Student: The target is bacterial large ribosomal subunit protein uL24: MRTMKIKTGDRVEVLAGKDRGKSGKVIQTFPPERRVVVEGLGRLTRHLRARGNQKGQLVTFWRPVDVSNVALLCPKCGKKTRVGAKTLDTGKRVRVCKKCHETI

The starting nanobody, numbered sequentially along its chain, is: QVQLVETGGGLVQAGGSLRLSCAASGSTSSIEMTGWFRQAPGKEREFVATIFLDGDDTYYADSVKGRFTISRDNGKNMVYLQMHSLKPEDTAIYYCAARLRPTDDSDDDYRYWGQGTQVTVSS

Backbone model:
């Protein structure tokens, strides 16, 4: 499985759909699905049906967005960017902004 | 249509403190993040700190982490850079800059810049 470079805590802008142009902090990630939850966006309320011994209930979900539909807001250059990676002299891998090439 | 004005620069001895202010005017409700940058003579402008105005998330350059604090006053359209434990290598012109929320498909960055305020740290 390929590691998703968007992490919890990143600020992102939504690139498509009804929330296009809105931004927020990533509060949860789902790497196998390549999806993220952006704070303040995509809140849903769903009714879970009763099954077996479990009663039906009304629950709140965050609608995740596909990572391909978000861009990182780089704090250093201010641009919407893709996230790259590099290995430091210490052997530590860090993320970089693909537009300004600074560590994120 | 945003104007930024820095104040608070000056001469200070090493180990001292200064607080810079960035006053924004114009279409300030569209500002998404405000950052501080600095440029020493003969060097390229470098990132110092930024704050996202939606939620107050902050980011710092490693060289200032633990010594500088960025903050804001929502009601006054002010962003501050509190500097402590100043070193001679912090000597530079300090600029504030703002990125607006984009309205079209064009790329945006820190589009608006102030004129800068001089900080000089002597030993």
């Amino acid at each position: 499985m390929r590691t998703m470079k968007i992490k919890t805590g990143d600020r992102v802008e939504v690139l498509a759909g009804k929330d296009r142009g809105k931004s927020g902090k990533v509060i949860q990630t789902f790497p196998p699905e390549r999806r993220v939850v952006v704070e303040g966006l995509g809140r849903l309320t769903r009714h879970l049906r009763a099954r077996g011994n479990q009663k039906g209930q009304l629950v709140t979900f965050w609608r995740p967005v596909d990572v391909s539909n978000v861009a990182l807001l780089c704090p250093k250059c201010g641009k919407k960017t893709r996230v790259g990676a590099k290995t430091l002299d210490t052997g530590k891998r860090v993320r970089v902004c693909k537009k300004c090439h600074e560590t994120i | 249509q945003v104007q930024l004005v820095e104040t608070g620069g000056g001469l200070v001895q090493a180990g001292g403190s200064l607080r810079l202010s960035c006053a924004a005017s114009g279409s300030t409700s569209s500002i998404e993040m405000t950052g501080w940058f600095r440029q020493a003579p003969g060097k390229e402008r470098e990132f110092v700190a930024t704050i996202f105005l939606d939620g107050d998330d902050t980011y710092y350059a490693d060289s200032v982490k633990g010594r500088f604090t960025i903050s804001r006053d929502n009601g006054k359209n002010m962003v501050y850079l509190q500097m402590h434990s100043l070193k001679p290598e912090d000597t530079a012109i300090y600029y504030c800059a703002a990125r607006l929320r984009p309205t079209d498909d064009s790329d945006d960055d820190y589009r608006y810049w102030g004129q800068g305020t001089q900080v000089t740290v002597s030993s």

All structures and outcomes here are computed predictions, unconfirmed by experiment.

The first mutant is D57->Q. The binder's D57, in CDR2, forms salt bridges with target R11 and K25. Should I worry about wrecking binding?

Tutor: Yes, binding is predicted to worsen sharply against the starting design, our reference until a mutant beats it. No reliable pose emerges. Glutamine is polar but neutral, so those two basic side chains probably miss the negative charge.

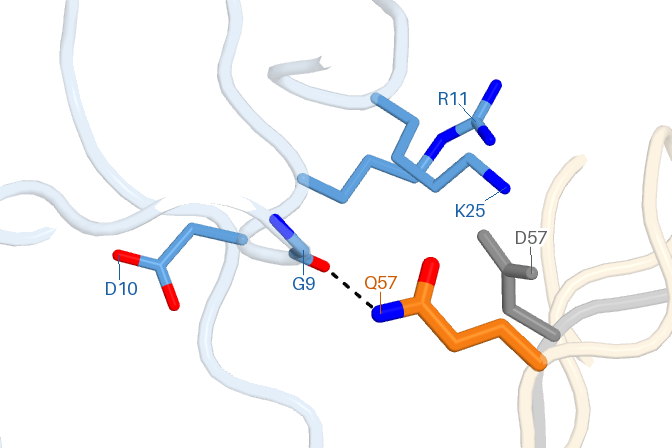
D57->Q, with the old side chain gray, the new one orange, and target G9, D10, R11 and K25 blue. Here and below, any dashes link polar atoms that lie close in one sampled model; only those that persist from model to model count as bonds in the text.

Student: D54, also in CDR2, makes a salt bridge and a backbone hydrogen bond with target R11. Tighter or looser binding after D54->E?

Tutor: Looser, by prediction, with the new contacts uncertain. The charge is unchanged, so the longer side chain may fit this loop less well.

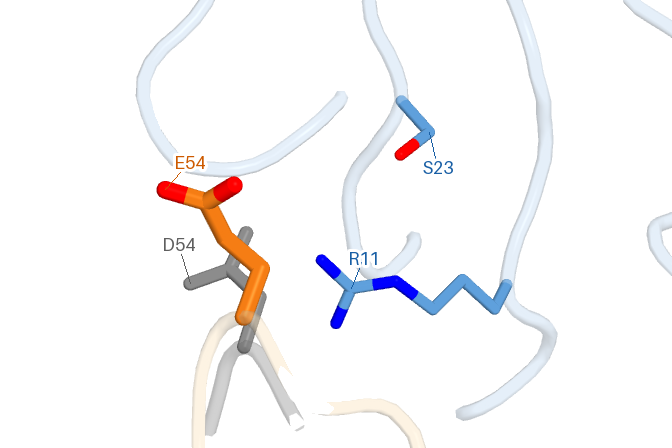
D54->E beside target R11 and S23.

Student: M33 in CDR1 rests against target P75 and G78. True or false: M33->V costs some binding.

Tutor: True, the predicted loss is large, and the binder's placement is unclear. Short, branched valine may not reach the target loop as flexible methionine does.

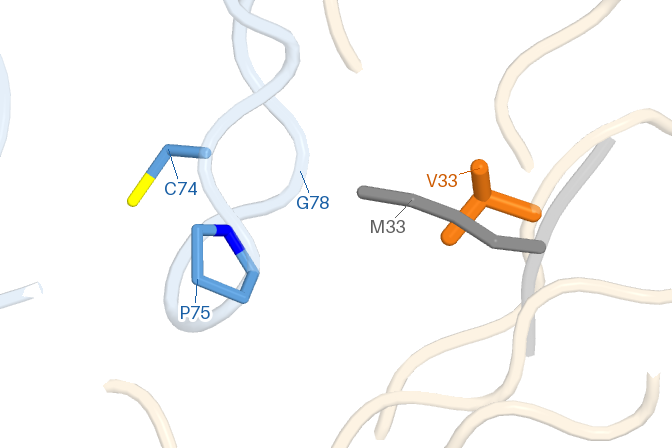
M33->V with target C74, P75 and G78.

Student: T50 in CDR2 touches target P75. R99 in CDR3 pairs with target E13 and lies against G78, hydrogen bonding to its backbone. Does T50->M + R99->D weaken the interaction?

Tutor: Yes, it is predicted to weaken greatly, leaving no dependable pose. Aspartate could repel target E13 and methionine could crowd P75, but their effects aren't separated here.

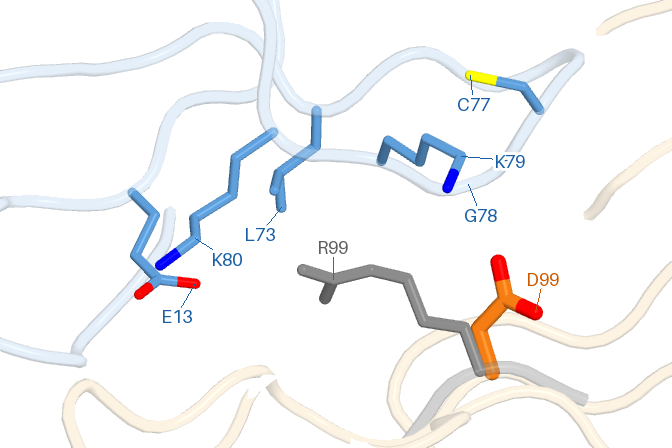
R99->D overlaid on the reference pose, near target E13, G78 and K79.

Student: D109 in CDR3 leans on target K79 and forms a salt bridge with it, while binder D54 pairs with target R11. Does D54->Y + D109->I improve binding, or is it a liability?

Tutor: It's a predicted liability, with unresolved contacts. Removing two acids that face basic residues may be the cause, as may the added bulk. Neither substitution can be blamed alone.

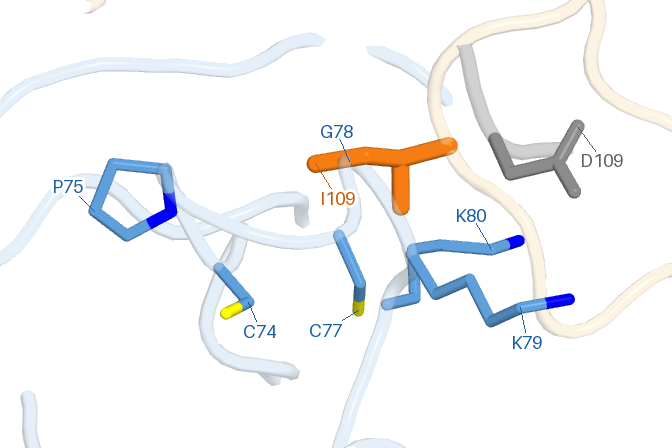
D109->I overlaid on the reference pose, near target G78, K79 and K80.

Student: Back to the acid bridging target R11 and K25. Is D57->L an upgrade over the reference?

Tutor: No, it's a steep downgrade in predicted binding, without a settled pose. Polar glutamine and greasy leucine both fare badly, which points to the missing charge.

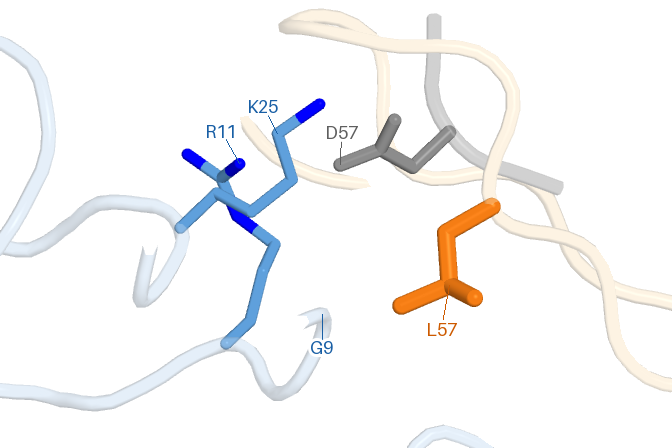
D57->L with target G9, R11 and K25.

Student: D105 in CDR3 has no consistent contact with the target. Should I worry that D105->Y might wreck binding?

Tutor: Yes, modelled binding is much worse, and no clear pose forms. The reference's contacts don't explain this, though an aromatic ring might alter the shape of CDR3.

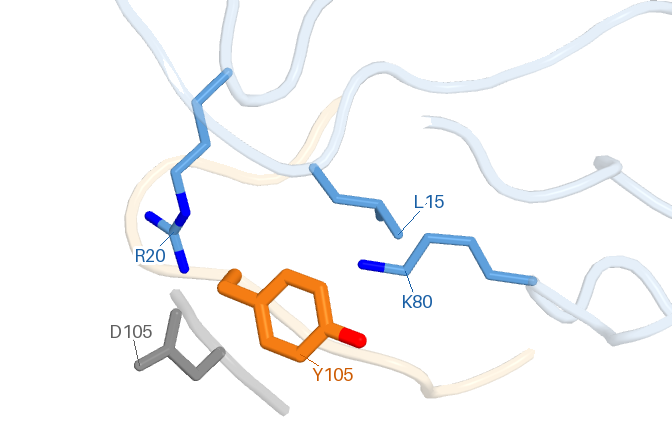
D105->Y with target L15, R20 and K80.

Student: F52 in CDR2 sits against target R11 and L73. Y110 in CDR3 covers target P75, C77 and G78 and hydrogen bonds to the P75 backbone. Tighter or looser after F52->I + Y110->N?

Tutor: Looser is the prediction, with no trustworthy geometry. Losing two rings probably reduces packing, though each one's share is unknown.

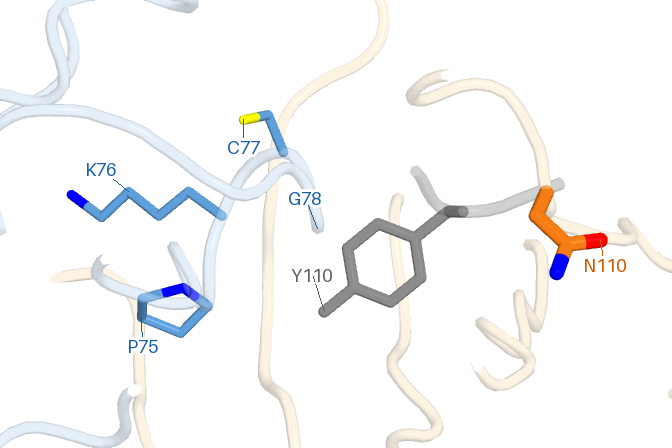
Y110->N overlaid on the reference pose, beside target P75 through G78.

Student: True or false: Y110->D alone, replacing that ring on the target's P75 loop, costs binding.

Tutor: True, a great deal is predicted to be lost, and the new contacts can't be assigned. Aspartate is likely too small to cover the loop, and its charge is costly to bury.

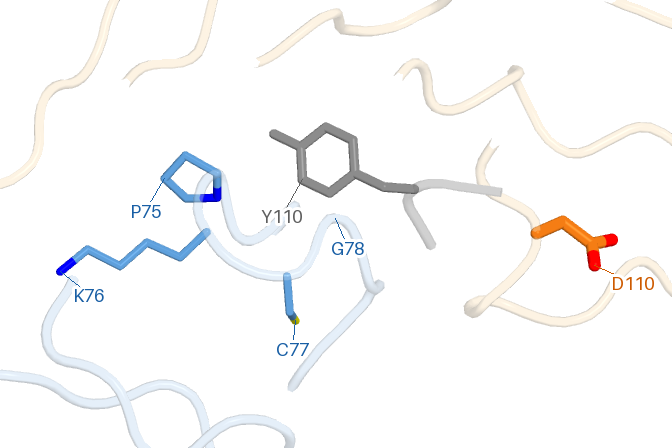
Y110->D overlaid on the reference pose, beside target P75 through G78.

Student: D108 in CDR3 only grazes target G78, K79 and K80, whereas binder D57 has its two salt bridges. Does D57->N + D108->Y weaken the interaction?

Tutor: Yes, severely in the prediction, which yields no firm pose. Asparagine keeps aspartate's size without its charge, so this fits the other D57 mutants, but D108->Y may contribute.

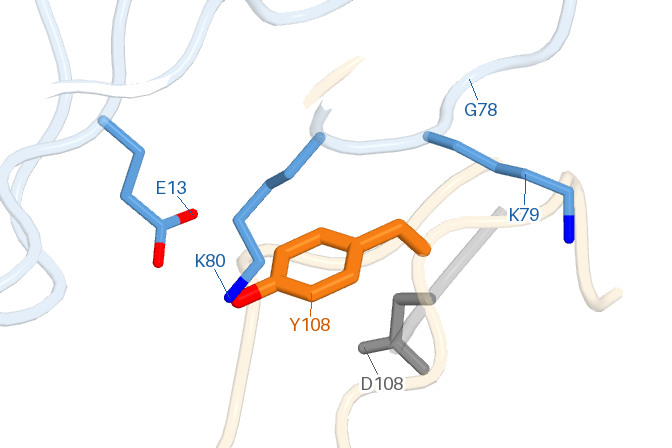
D108->Y overlaid on the reference pose, with target E13, G78, K79 and K80.

Student: E32 in CDR1 hydrogen bonds to target S23 but lies near another acid, target E13. Does E32->L improve binding, or is it a liability?

Tutor: It's a major predicted liability, and the pose becomes uncertain. Keeping a polar partner for target S23 may matter more than relieving the repulsion.

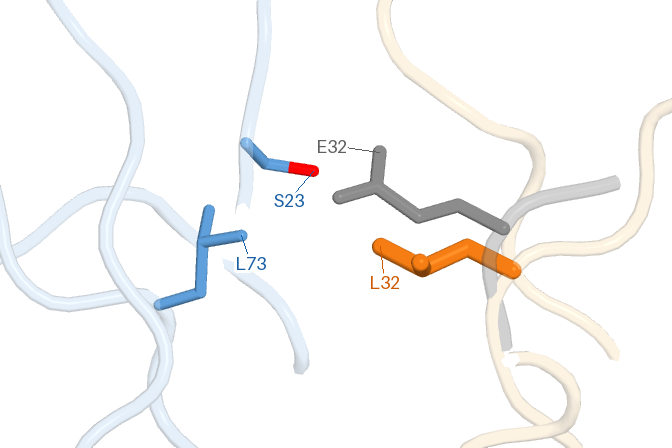
E32->L with target S23 and L73.

Student: Y59 in CDR2 presses on target P75 and hydrogen bonds to the backbone of target G9. Is Y59->Q an upgrade?

Tutor: No, it's a downgrade in computed binding, with no clear placement. Glutamine can hydrogen bond, but probably can't replace a flat ring against proline.

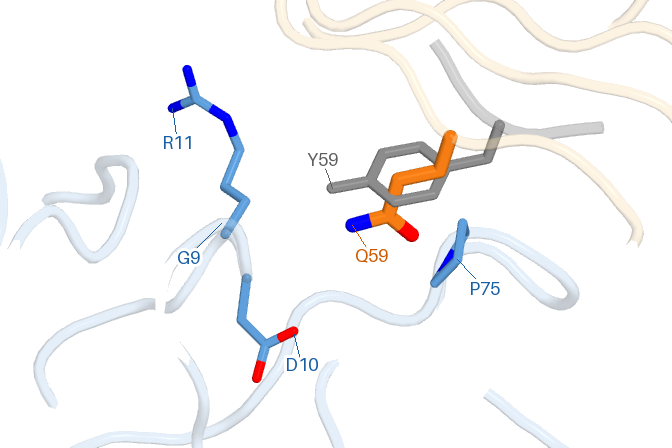
Y59->Q with target G9, D10, R11 and P75.

Student: D54->E + Y110->F changes the acid facing target R11 and the tyrosine bonded to the target's P75 backbone. Should I be worried?

Tutor: Yes, binding is expected to fall sharply, and the contacts are undetermined. D54->E alone costs less, which suggests that the Y110 hydroxyl matters, at least in this combination.

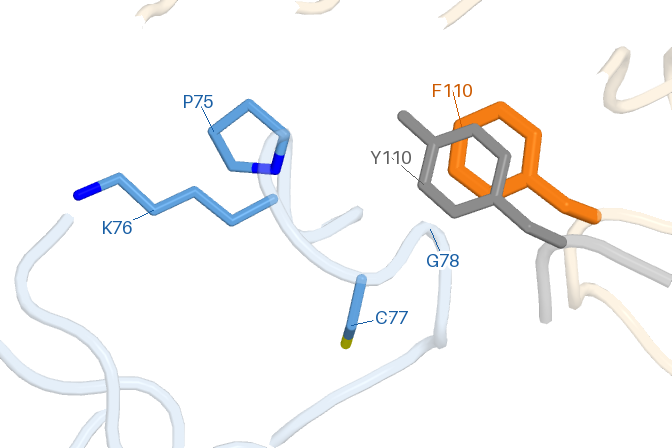
Y110->F beside target P75, K76, C77 and G78.

Student: Tighter or looser after R99->M, replacing the arginine that engages target E13 and G78?

Tutor: Much looser, as modelled, with no convincing pose. Methionine keeps much of the length but lacks the charged, hydrogen-donating tip, which is probably what this site needs.

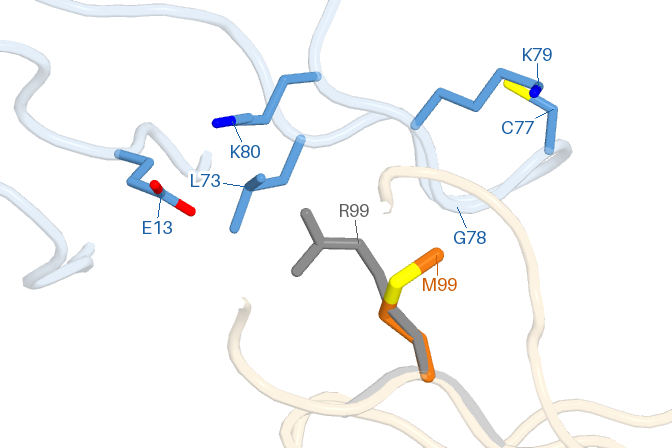
R99->M overlaid on the reference pose, near target E13, L73 and G78.

Student: Binder Y59 contacts target G9 and P75, while D107 in CDR3 has no lasting target partner. True or false: Y59->F + D107->L costs binding.

Tutor: False, predicted binding improves greatly, and this mutant becomes the reference. F59 gives up the hydrogen bond to target G9 but stays against P75, and L107 still has no regular contact. Together with Y59->Q, this suggests that the ring matters more than the hydroxyl there. The contacts don't explain the gain, however, and neither substitution can take sole credit.

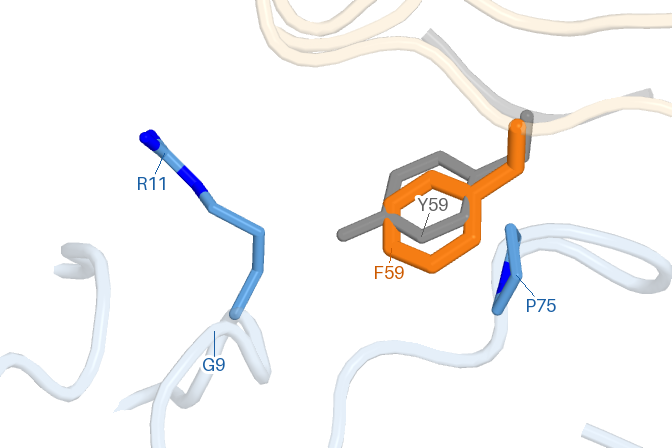
Y59->F with target G9, R11 and P75.

Student: In this reference, binder D54 has a salt bridge to target R11. Does adding D54->P weaken the interaction?

Tutor: No, it is predicted to tighten, so the substitution is kept. Binder P54 and L53 both make backbone hydrogen bonds to target R11, and binder M33 gains contact with target G78. Binder D57 loses its bridge to R11, and R99 its packing against G78. Proline may hold CDR2 in a shape that presents its backbone to R11, which glutamate or tyrosine would not enforce.

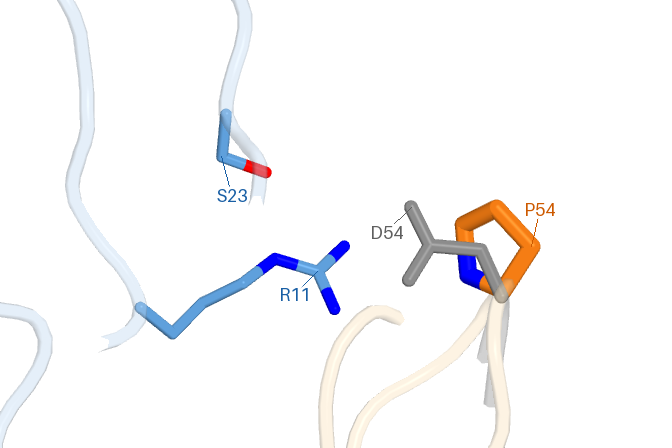
D54->P beside target R11 and S23.

Student: Which design is best overall?

Tutor: The one carrying D54->P + Y59->F + D107->L. Its predicted binding is far better than the start's, with moderate confidence in the interface.

Its sequence is: QVQLVETGGGLVQAGGSLRLSCAASGSTSSIEMTGWFRQAPGKEREFVATIFLPGDDTFYADSVKGRFTISRDNGKNMVYLQMHSLKPEDTAIYYCAARLRPTDDSLDDYRYWGQGTQVTVSS

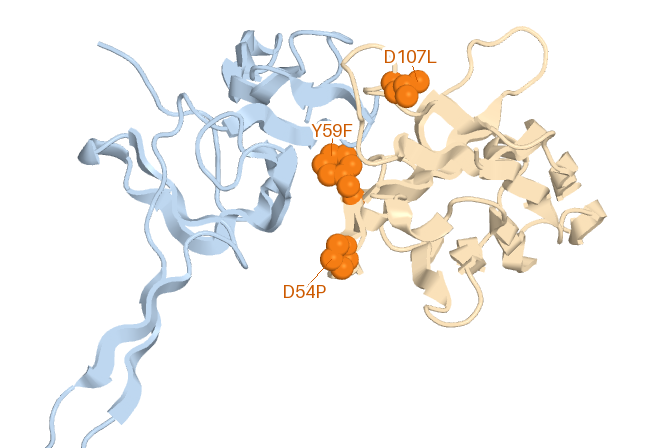
The final complex, with the target pale blue, the binder pale orange and side chains that differ from the start as orange spheres.

Student: What does this target want from a binder?

Tutor: The predictions favor a largely hydrophobic, aromatic cradle around target P75, built from binder M33, F47, T50, F52, F59 and Y110. Position 33 seems to need reach, 59 a ring, and 110 a ring with its hydroxyl.

Around that, they favor complementary polar groups: an acid at binder 57 for target K25, arginine at 99 for target E13 and the G78 backbone, and a hydrogen-bonding glutamate at 32 for target S23. Target R11 is served by the CDR2 backbone, with proline preferred at 54. In the final model, binder D105 forms a salt bridge with target K80, binder D108 lies against K79 and K80, and binder D109 against K79.

The predictions argue against neutralizing binder 57 or 99, shortening 33, stripping rings from the cradle, or putting bulky hydrophobic residues at 32 or 105.